Researcher: How does a binder grip a surface where long, charged side chains surround a few nonpolar patches and a loop with exposed backbone? That is the problem at this site on a putative HAD superfamily hydrolase from Allobranchiibius.

The target sequence is: MNQPHEDPSSTASAKAVLFDYGGVITTPIRGSIASWTSEADIDPQSFSRVLKRWLGRDASPDSPIHRLERGELSASEFNTLLTRELRSPSGDPVPPGDYLRGMFKASKVDEGTVALVRDLRAAGVRTGLLSNSWGFSYDRTLLDELFDPVVISGEVGMRKPEKRIFDLAVERLGLAPGDVVFVDDAEPNLVGARAAGLRTVLHKDAATTRAAFEKLLQHAPTSASL

The starting minibinder, 85 residues long, is: MSEEVKLKYGLAEKLYKIMEKKYTRKIKRNKSPARIELLKDIREEFRIEIQEIRESVEEGDEVKFMDYFDDFMYYVELSLKSNRD

Predicted complex (target, then binder):
């Protein structure tokens, strides 16, 4: 008797799910740029040009954002570099300030995604975090509740989409890469995860990501539902 | 190329002409050298973005097209939200 063909992107047999933080557990920073730059009197397109140069598809591995994410720059050193690139709406350089810290004030926890993580845990699925950090505030109590392992780029000296950070996360799970699904909102990170042998889900919103895990959630006891 | 890509490409070209005219007008009306240089940089970014979109269409690469189109629309959105003076 022939076995059915399996879709390699299927999540049905996953033993663990690794989650991105920014734009998955929290709201995307891109959605906050207009409001934050207005409050800080920064031309929003000067900031978006910095993101494209330092984090975009053509960014050097030596870019300031990549170095910050790997822990090779301090938050203060990065903020100095960022400040040089920012312009007020007048076109003048922005005044001295803590612009890196200000960017994250508008970021909010996505309750739908948090609920999904909790439901996966209740269904016996392991959940881990894999985040490229800019050196600012995680709610460590929340992370410790939701995730084991917690892999943060600045703490391990590696960043997504480098193969080695996925290898580390999988090693900490104690699983084969093919048993792990990685959830991220950035396609380059998903490409890196697939190259490391993980399955992937592109995160657009909590509801569509939840739908991707429907079969795993079907094993949750009804008395465990809230 | 799919019908969705053809429609989005037509929209991108129309929006580019609008953005190019918007910033060209702002540059002509301004007297501050620092403001003029900022506005020129923004206009150039739109030109780069539309050129990347055009190249993806020429290559027939719909995945690349959609990625570049999403970036372009984000820059248009930022421009519209910050439309002051």

Modeller: All structures and binding effects here are computed predictions, not laboratory measurements. The binder's second helix runs from the target's P89–G91 loop past its R49 and K52. The third helix meets target residues including R30, I33, P44, Q45 and R57.

Researcher: What does L38F/Y75L do to the binder?

Modeller: It ranks far worse. In the starting design, second-helix L38 rests against target D43, P89 and G91, while third-helix Y75 contacts target Q45 and S48. The variant cannot be placed reliably, and either mutation could be responsible.

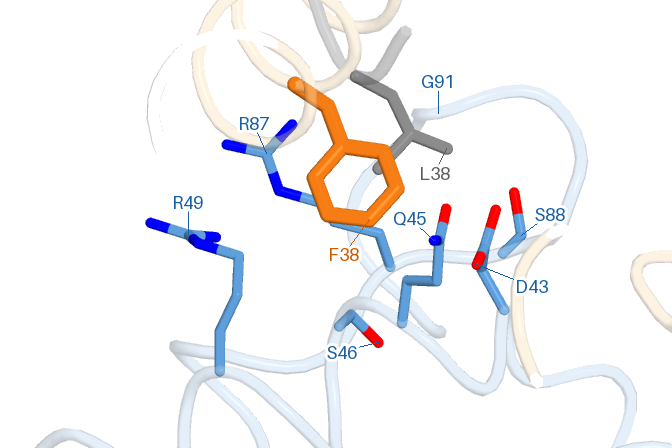
L38F is shown near target D43, R87 and G91, with the old side chain gray, the new one orange and target residues blue. The close-ups each come from a single predicted structure, whose polar contacts are dashed; the description keeps to bonds found in a majority of the models.

Researcher: And N30E/S79F?

Modeller: It comes out behind the start in the prediction. Binder loop position 30 has no lasting target contact either way, and third-helix position 79 only grazes target Q45. Binder L38 and Y75 actually gain packing, so the contacts do not explain the decline.

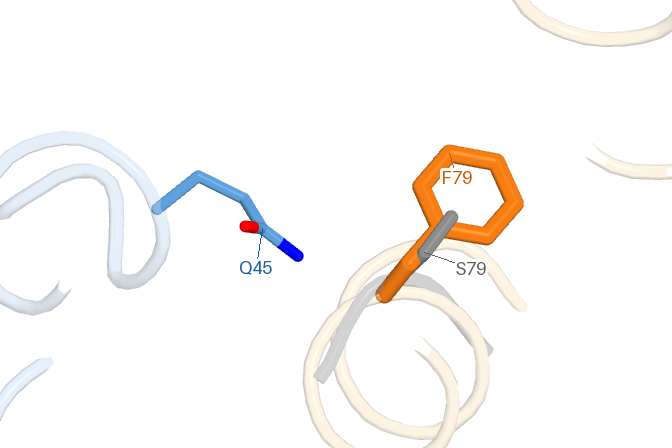
S79F is shown beside target Q45.

Researcher: What about I42L/E52S, in the second helix?

Modeller: Predicted affinity falls sharply. Binder I42 originally touches target Q45, and E52 forms salt bridges with target K52 and R57, despite the nearby negative charge of target D58. No dependable pose emerges. Lost charge pairing or altered side-chain branching might be the cause.

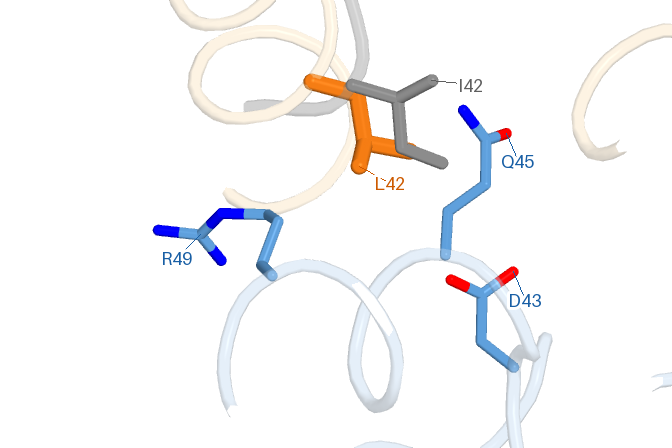
I42L is shown with target D43, Q45 and R49.

Researcher: How does L38T/Y75W fare?

Modeller: It ranks far worse than the start, and its placement is uncertain. Threonine offers less nonpolar surface to the target's loop, while tryptophan may crowd target S48, but their effects cannot be separated.

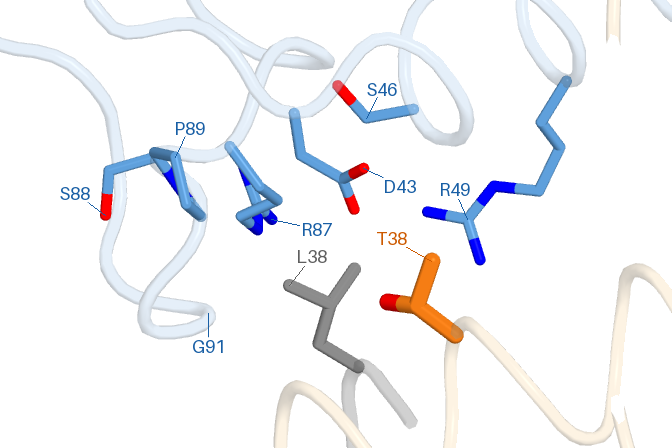
L38T is shown among target D43, R87, P89 and G91.

Researcher: What happens with E45W/Y74E?

Modeller: The pair is expected to hurt greatly. Second-helix E45 lies against target R49 and pairs with target K52, while third-helix Y74 leans on target R30. The variant has no convincing pose, perhaps because it gives up both that salt bridge and that ring packing.

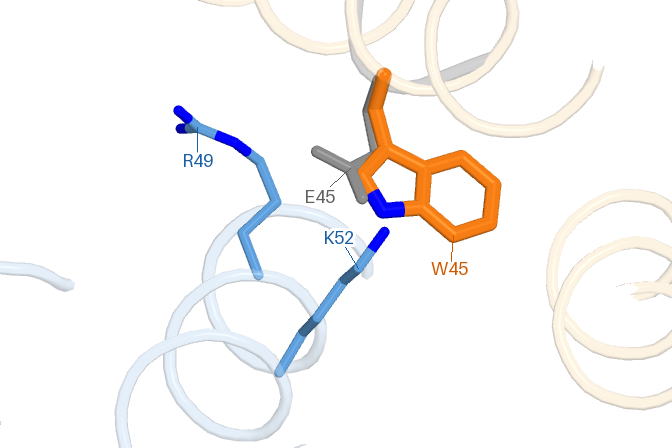
E45W is overlaid on the earlier design's pose, beside target R49 and K52.

Researcher: And R35Q/Y68G?

Modeller: It ranks worse. Second-helix R35 hydrogen-bonds to the backbone of target P89 and S90, and third-helix Y68 lies against target R57. The new contacts are uncertain, though glutamine shortens the reach, and glycine removes a ring and may loosen the helix.

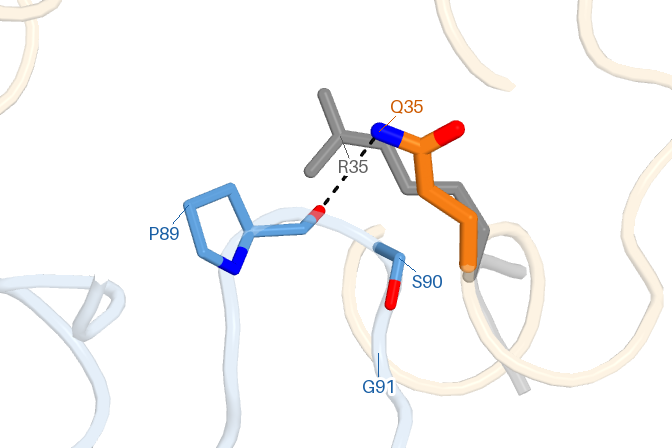
R35Q is shown with target P89, S90 and G91.

Researcher: What comes of I48G/L78H?

Modeller: Predicted affinity drops steeply, so the start remains the running best. Second-helix I48 only brushes target K52, whereas third-helix L78 nestles against target I33, A34 and P44. Without a reliable pose, I can only infer that histidine suits that nonpolar patch poorly or that glycine weakens the helix.

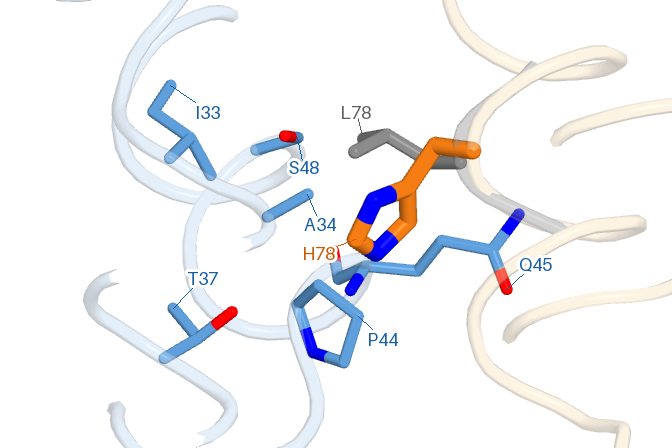
L78H is overlaid on the earlier design's pose, near target I33, A34 and P44.

Researcher: What about Y74F alone?

Modeller: It ranks better and becomes the running best. The ring keeps its contact with target R30 and adds target I33, while binder Y75 gains packing against target K52. Removing the hydroxyl probably lets the ring settle against nonpolar isoleucine.

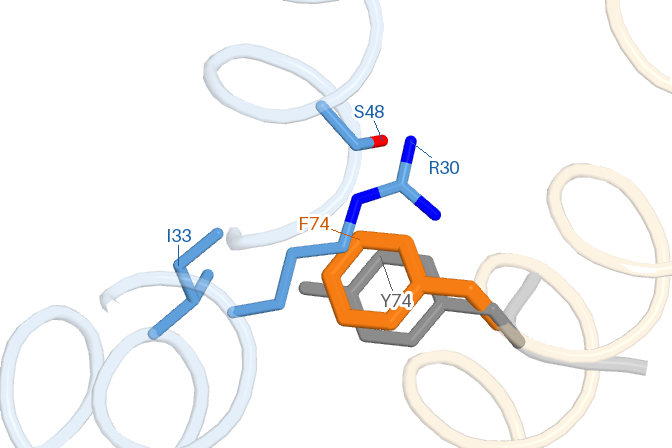
Y74F is shown with target R30, I33 and S48.

Researcher: How does L38N do on that background?

Modeller: It comes out far behind in the prediction. Leucine packs against target D43, R87 and G91; asparagine keeps G91 and hydrogen-bonds to target D43 and R49. Binder A34 and R35 also lose packing on the loop. The new bonds apparently cannot repay the lost packing and the cost of taking an amide out of water.

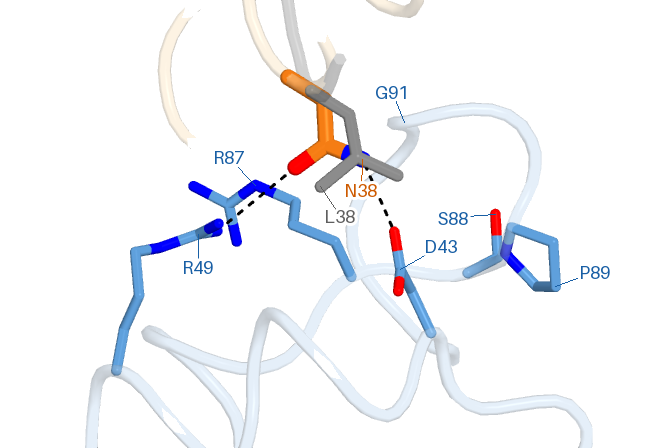
L38N is shown among target D43, R49, R87 and G91.

Researcher: And R35L/F74Y?

Modeller: Predicted affinity falls. Binder L35 keeps the backbone-to-backbone bond with target S90 but loses arginine's contacts with target P89. With tyrosine restored, binder positions 74 and 78 both lose target I33. Undoing Y74F probably contributes, leaving the cost of R35L unclear.

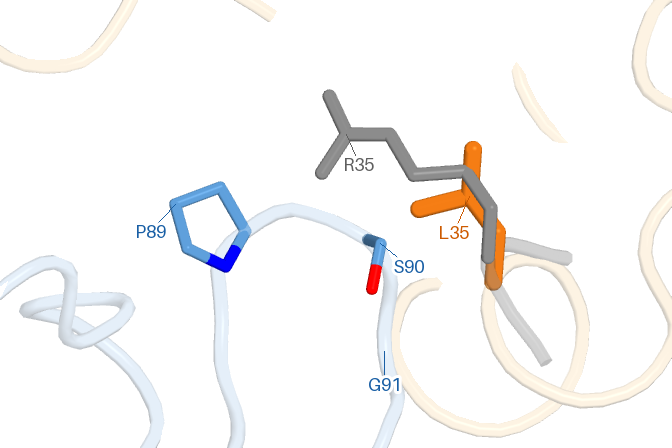
R35L is shown beside target P89, S90 and G91.

Researcher: What does D41Q do in the second helix?

Modeller: It ranks about level and is not kept. Aspartate's salt bridge with target R49 gives way to a glancing contact. Binder E45 picks up a bridge to that arginine, which may compensate.

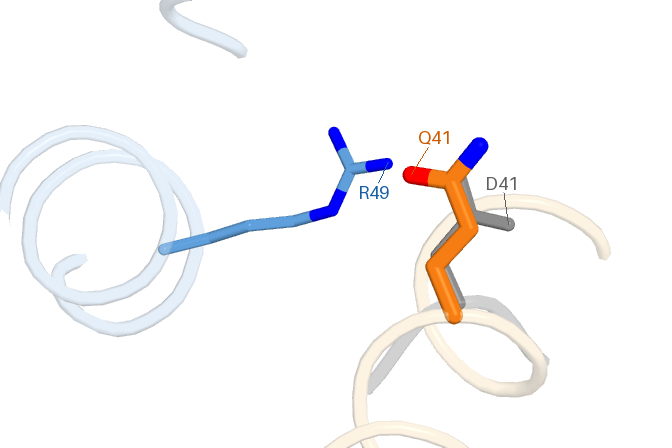
D41Q is shown with target R49.

Researcher: And L78S?

Modeller: It is expected to hurt badly. Leucine covers target I33, A34 and P44, whereas the serine variant has no trustworthy pose. This single mutation suggests that the patch needs more nonpolar bulk than a small hydroxyl side chain offers.

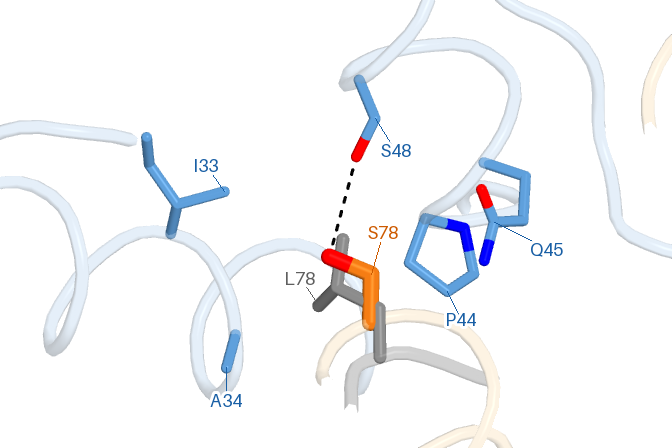
L78S is shown near target I33, A34 and P44.

Researcher: How does A34S/Y75E compare?

Modeller: It comes out ahead in the prediction, and both mutations join Y74F in the running best. Second-helix S34 keeps alanine's contact with target G91 and adds hydrogen bonds to target D92 and the S90 backbone. Binder E75 retains the backbone hydrogen bond with target Q45, trading packing on target S48 and K52 for a hydrogen bond to S48. Serine's bonds are a plausible source of the gain, but neither mutation is isolated.

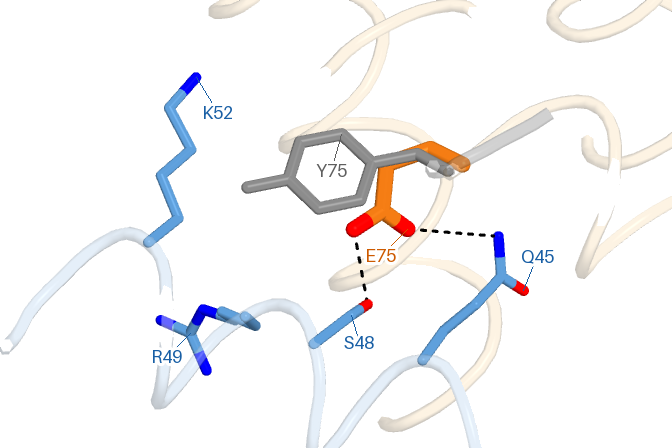
Y75E is shown with target Q45, S48, R49 and K52.

Researcher: What about Y23E/E75F?

Modeller: Predicted affinity rises, and both are carried forward. First-helix Y23 hydrogen-bonds to target Q45, while E23 has no persistent contact. Binder F75 gives up the bond to target S48 but keeps the backbone bond and spreads across target Q45, S48 and R49. Binder E45 and D71 gain salt bridges to target R49 and K52, respectively. The ring may suit the carbon portions of those polar residues, though Y23E could contribute.

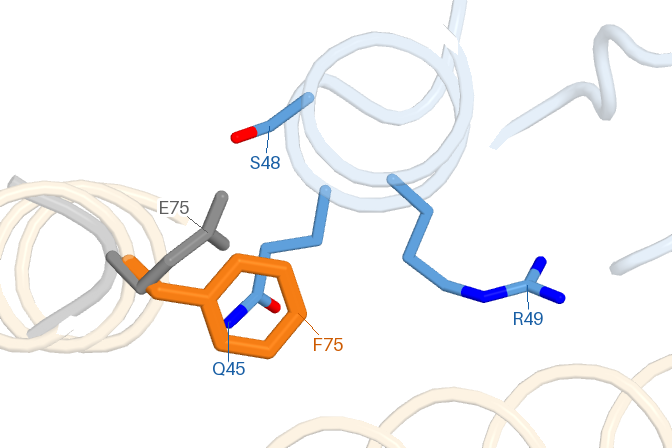
E75F is shown beside target Q45, S48 and R49.

Researcher: And S34V/D67N?

Modeller: It ranks far worse. Valine still touches target G91 but cannot make serine's hydrogen bonds to target S90 and D92. Third-helix D67 has a salt bridge with target R57, which neutral asparagine hardly contacts. Either loss could matter, and new bridges to target K52 apparently do not compensate.

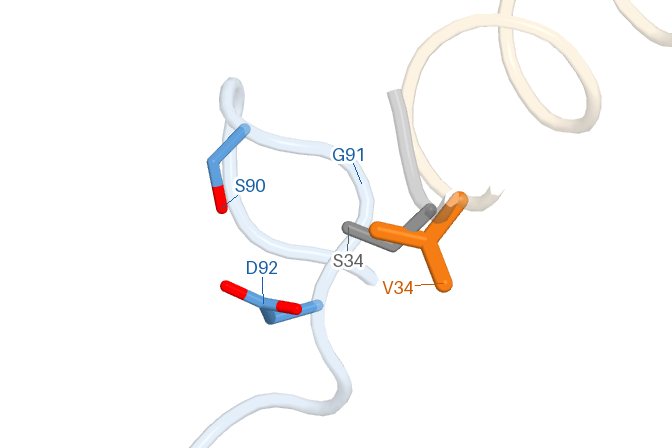
S34V is shown with target S90, G91 and D92.

Researcher: What does F75Q do?

Modeller: Predicted affinity falls. Glutamine touches target Q45 and hydrogen-bonds to target S48, but loses the backbone bond and the packing on target S48 and R49. Broad ring contact seems more useful here than the added polar bond.

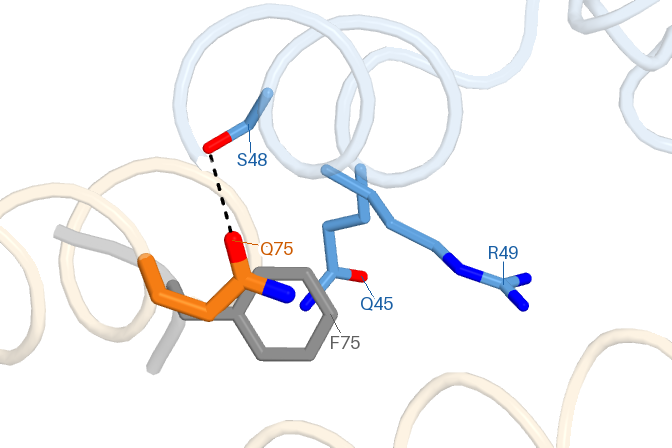
F75Q is shown near target Q45, S48 and R49.

Researcher: How about S34W/E52I?

Modeller: It lands far behind in the prediction. Tryptophan lies against target R87 and G91 without serine's hydrogen bonds, and isoleucine loses glutamate's bridge to target K52. The binder shifts, its R35 leaving target P89 and S90 for D43 and Q45. Bulk beside the loop may force that move, though the lost charge could also matter.

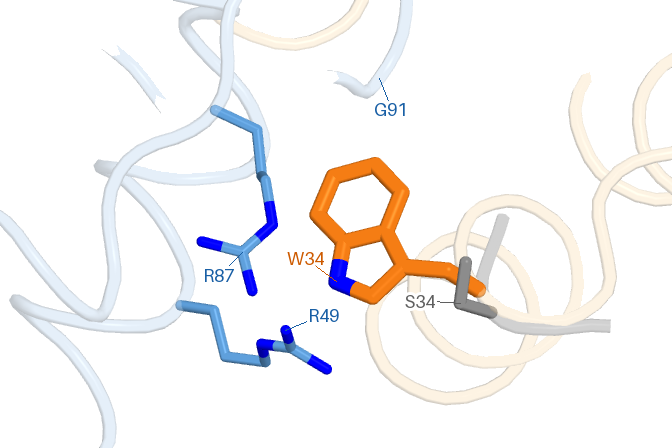
S34W is shown with target R49, R87 and G91, with the old binder overlaid on the new pose.

Researcher: And K81E/R84E, in the third helix?

Modeller: Predicted affinity is essentially unchanged, and the running best stands. Binder position 81 only skims target A34 with either charge, and position 84 has no stable contact, so both probably lie too far out to matter much.

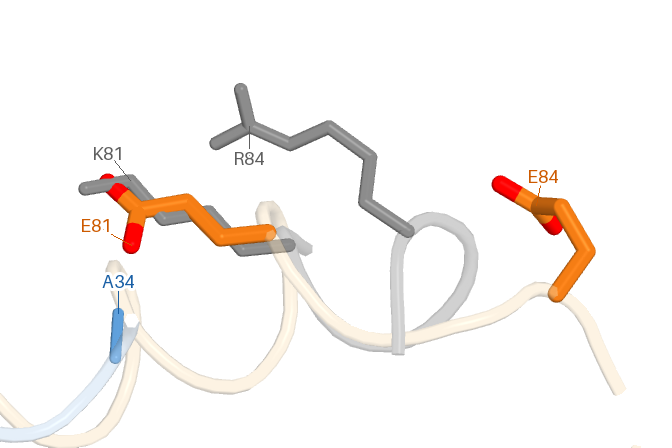
K81E/R84E is shown with target A34.

Researcher: Which design is best overall?

Modeller: The one carrying Y23E/A34S/Y74F/Y75F, which ranks far better than the start and has a confidently predicted interface.

Its sequence is: MSEEVKLKYGLAEKLYKIMEKKETRKIKRNKSPSRIELLKDIREEFRIEIQEIRESVEEGDEVKFMDYFDDFMFFVELSLKSNRD

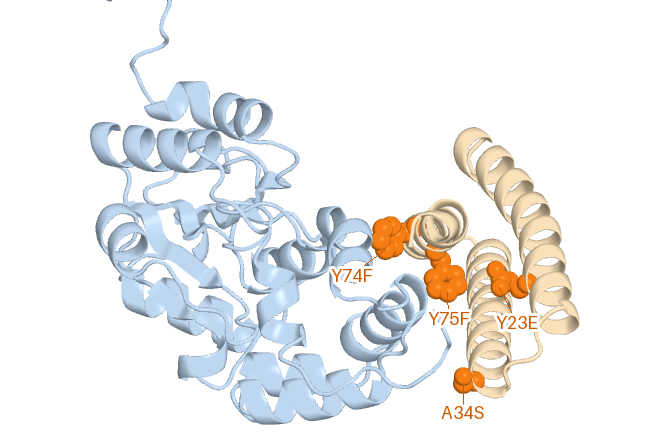
The final complex is shown with the target pale blue, the binder pale orange and side chains that differ from the start as orange spheres.

Researcher: What does this target want from a binder?

Modeller: The predictions favor nonpolar packing amid the charges. Single mutations support leucine at binder position 38 against target D43, R87 and G91, leucine at 78 by target P44, phenylalanine at 74 against target R30 and I33, and phenylalanine at 75 across target Q45, S48 and R49.

Paired mutations suggest, less firmly, keeping the binder's small, hydrogen-bonding S34 and its R35 beside the target's loop, and its acidic E45, E52 and D67 facing target R49, K52 and R57. Binder D71 also forms modelled salt bridges, though no variant tests it.

The predictions argue against small polar residues at binder positions 38 and 78, and tentatively against larger nonpolar ones at 34 or glycine within the helices. At positions 38 and 75, trading packing for an amide's hydrogen bonds is expected to hurt.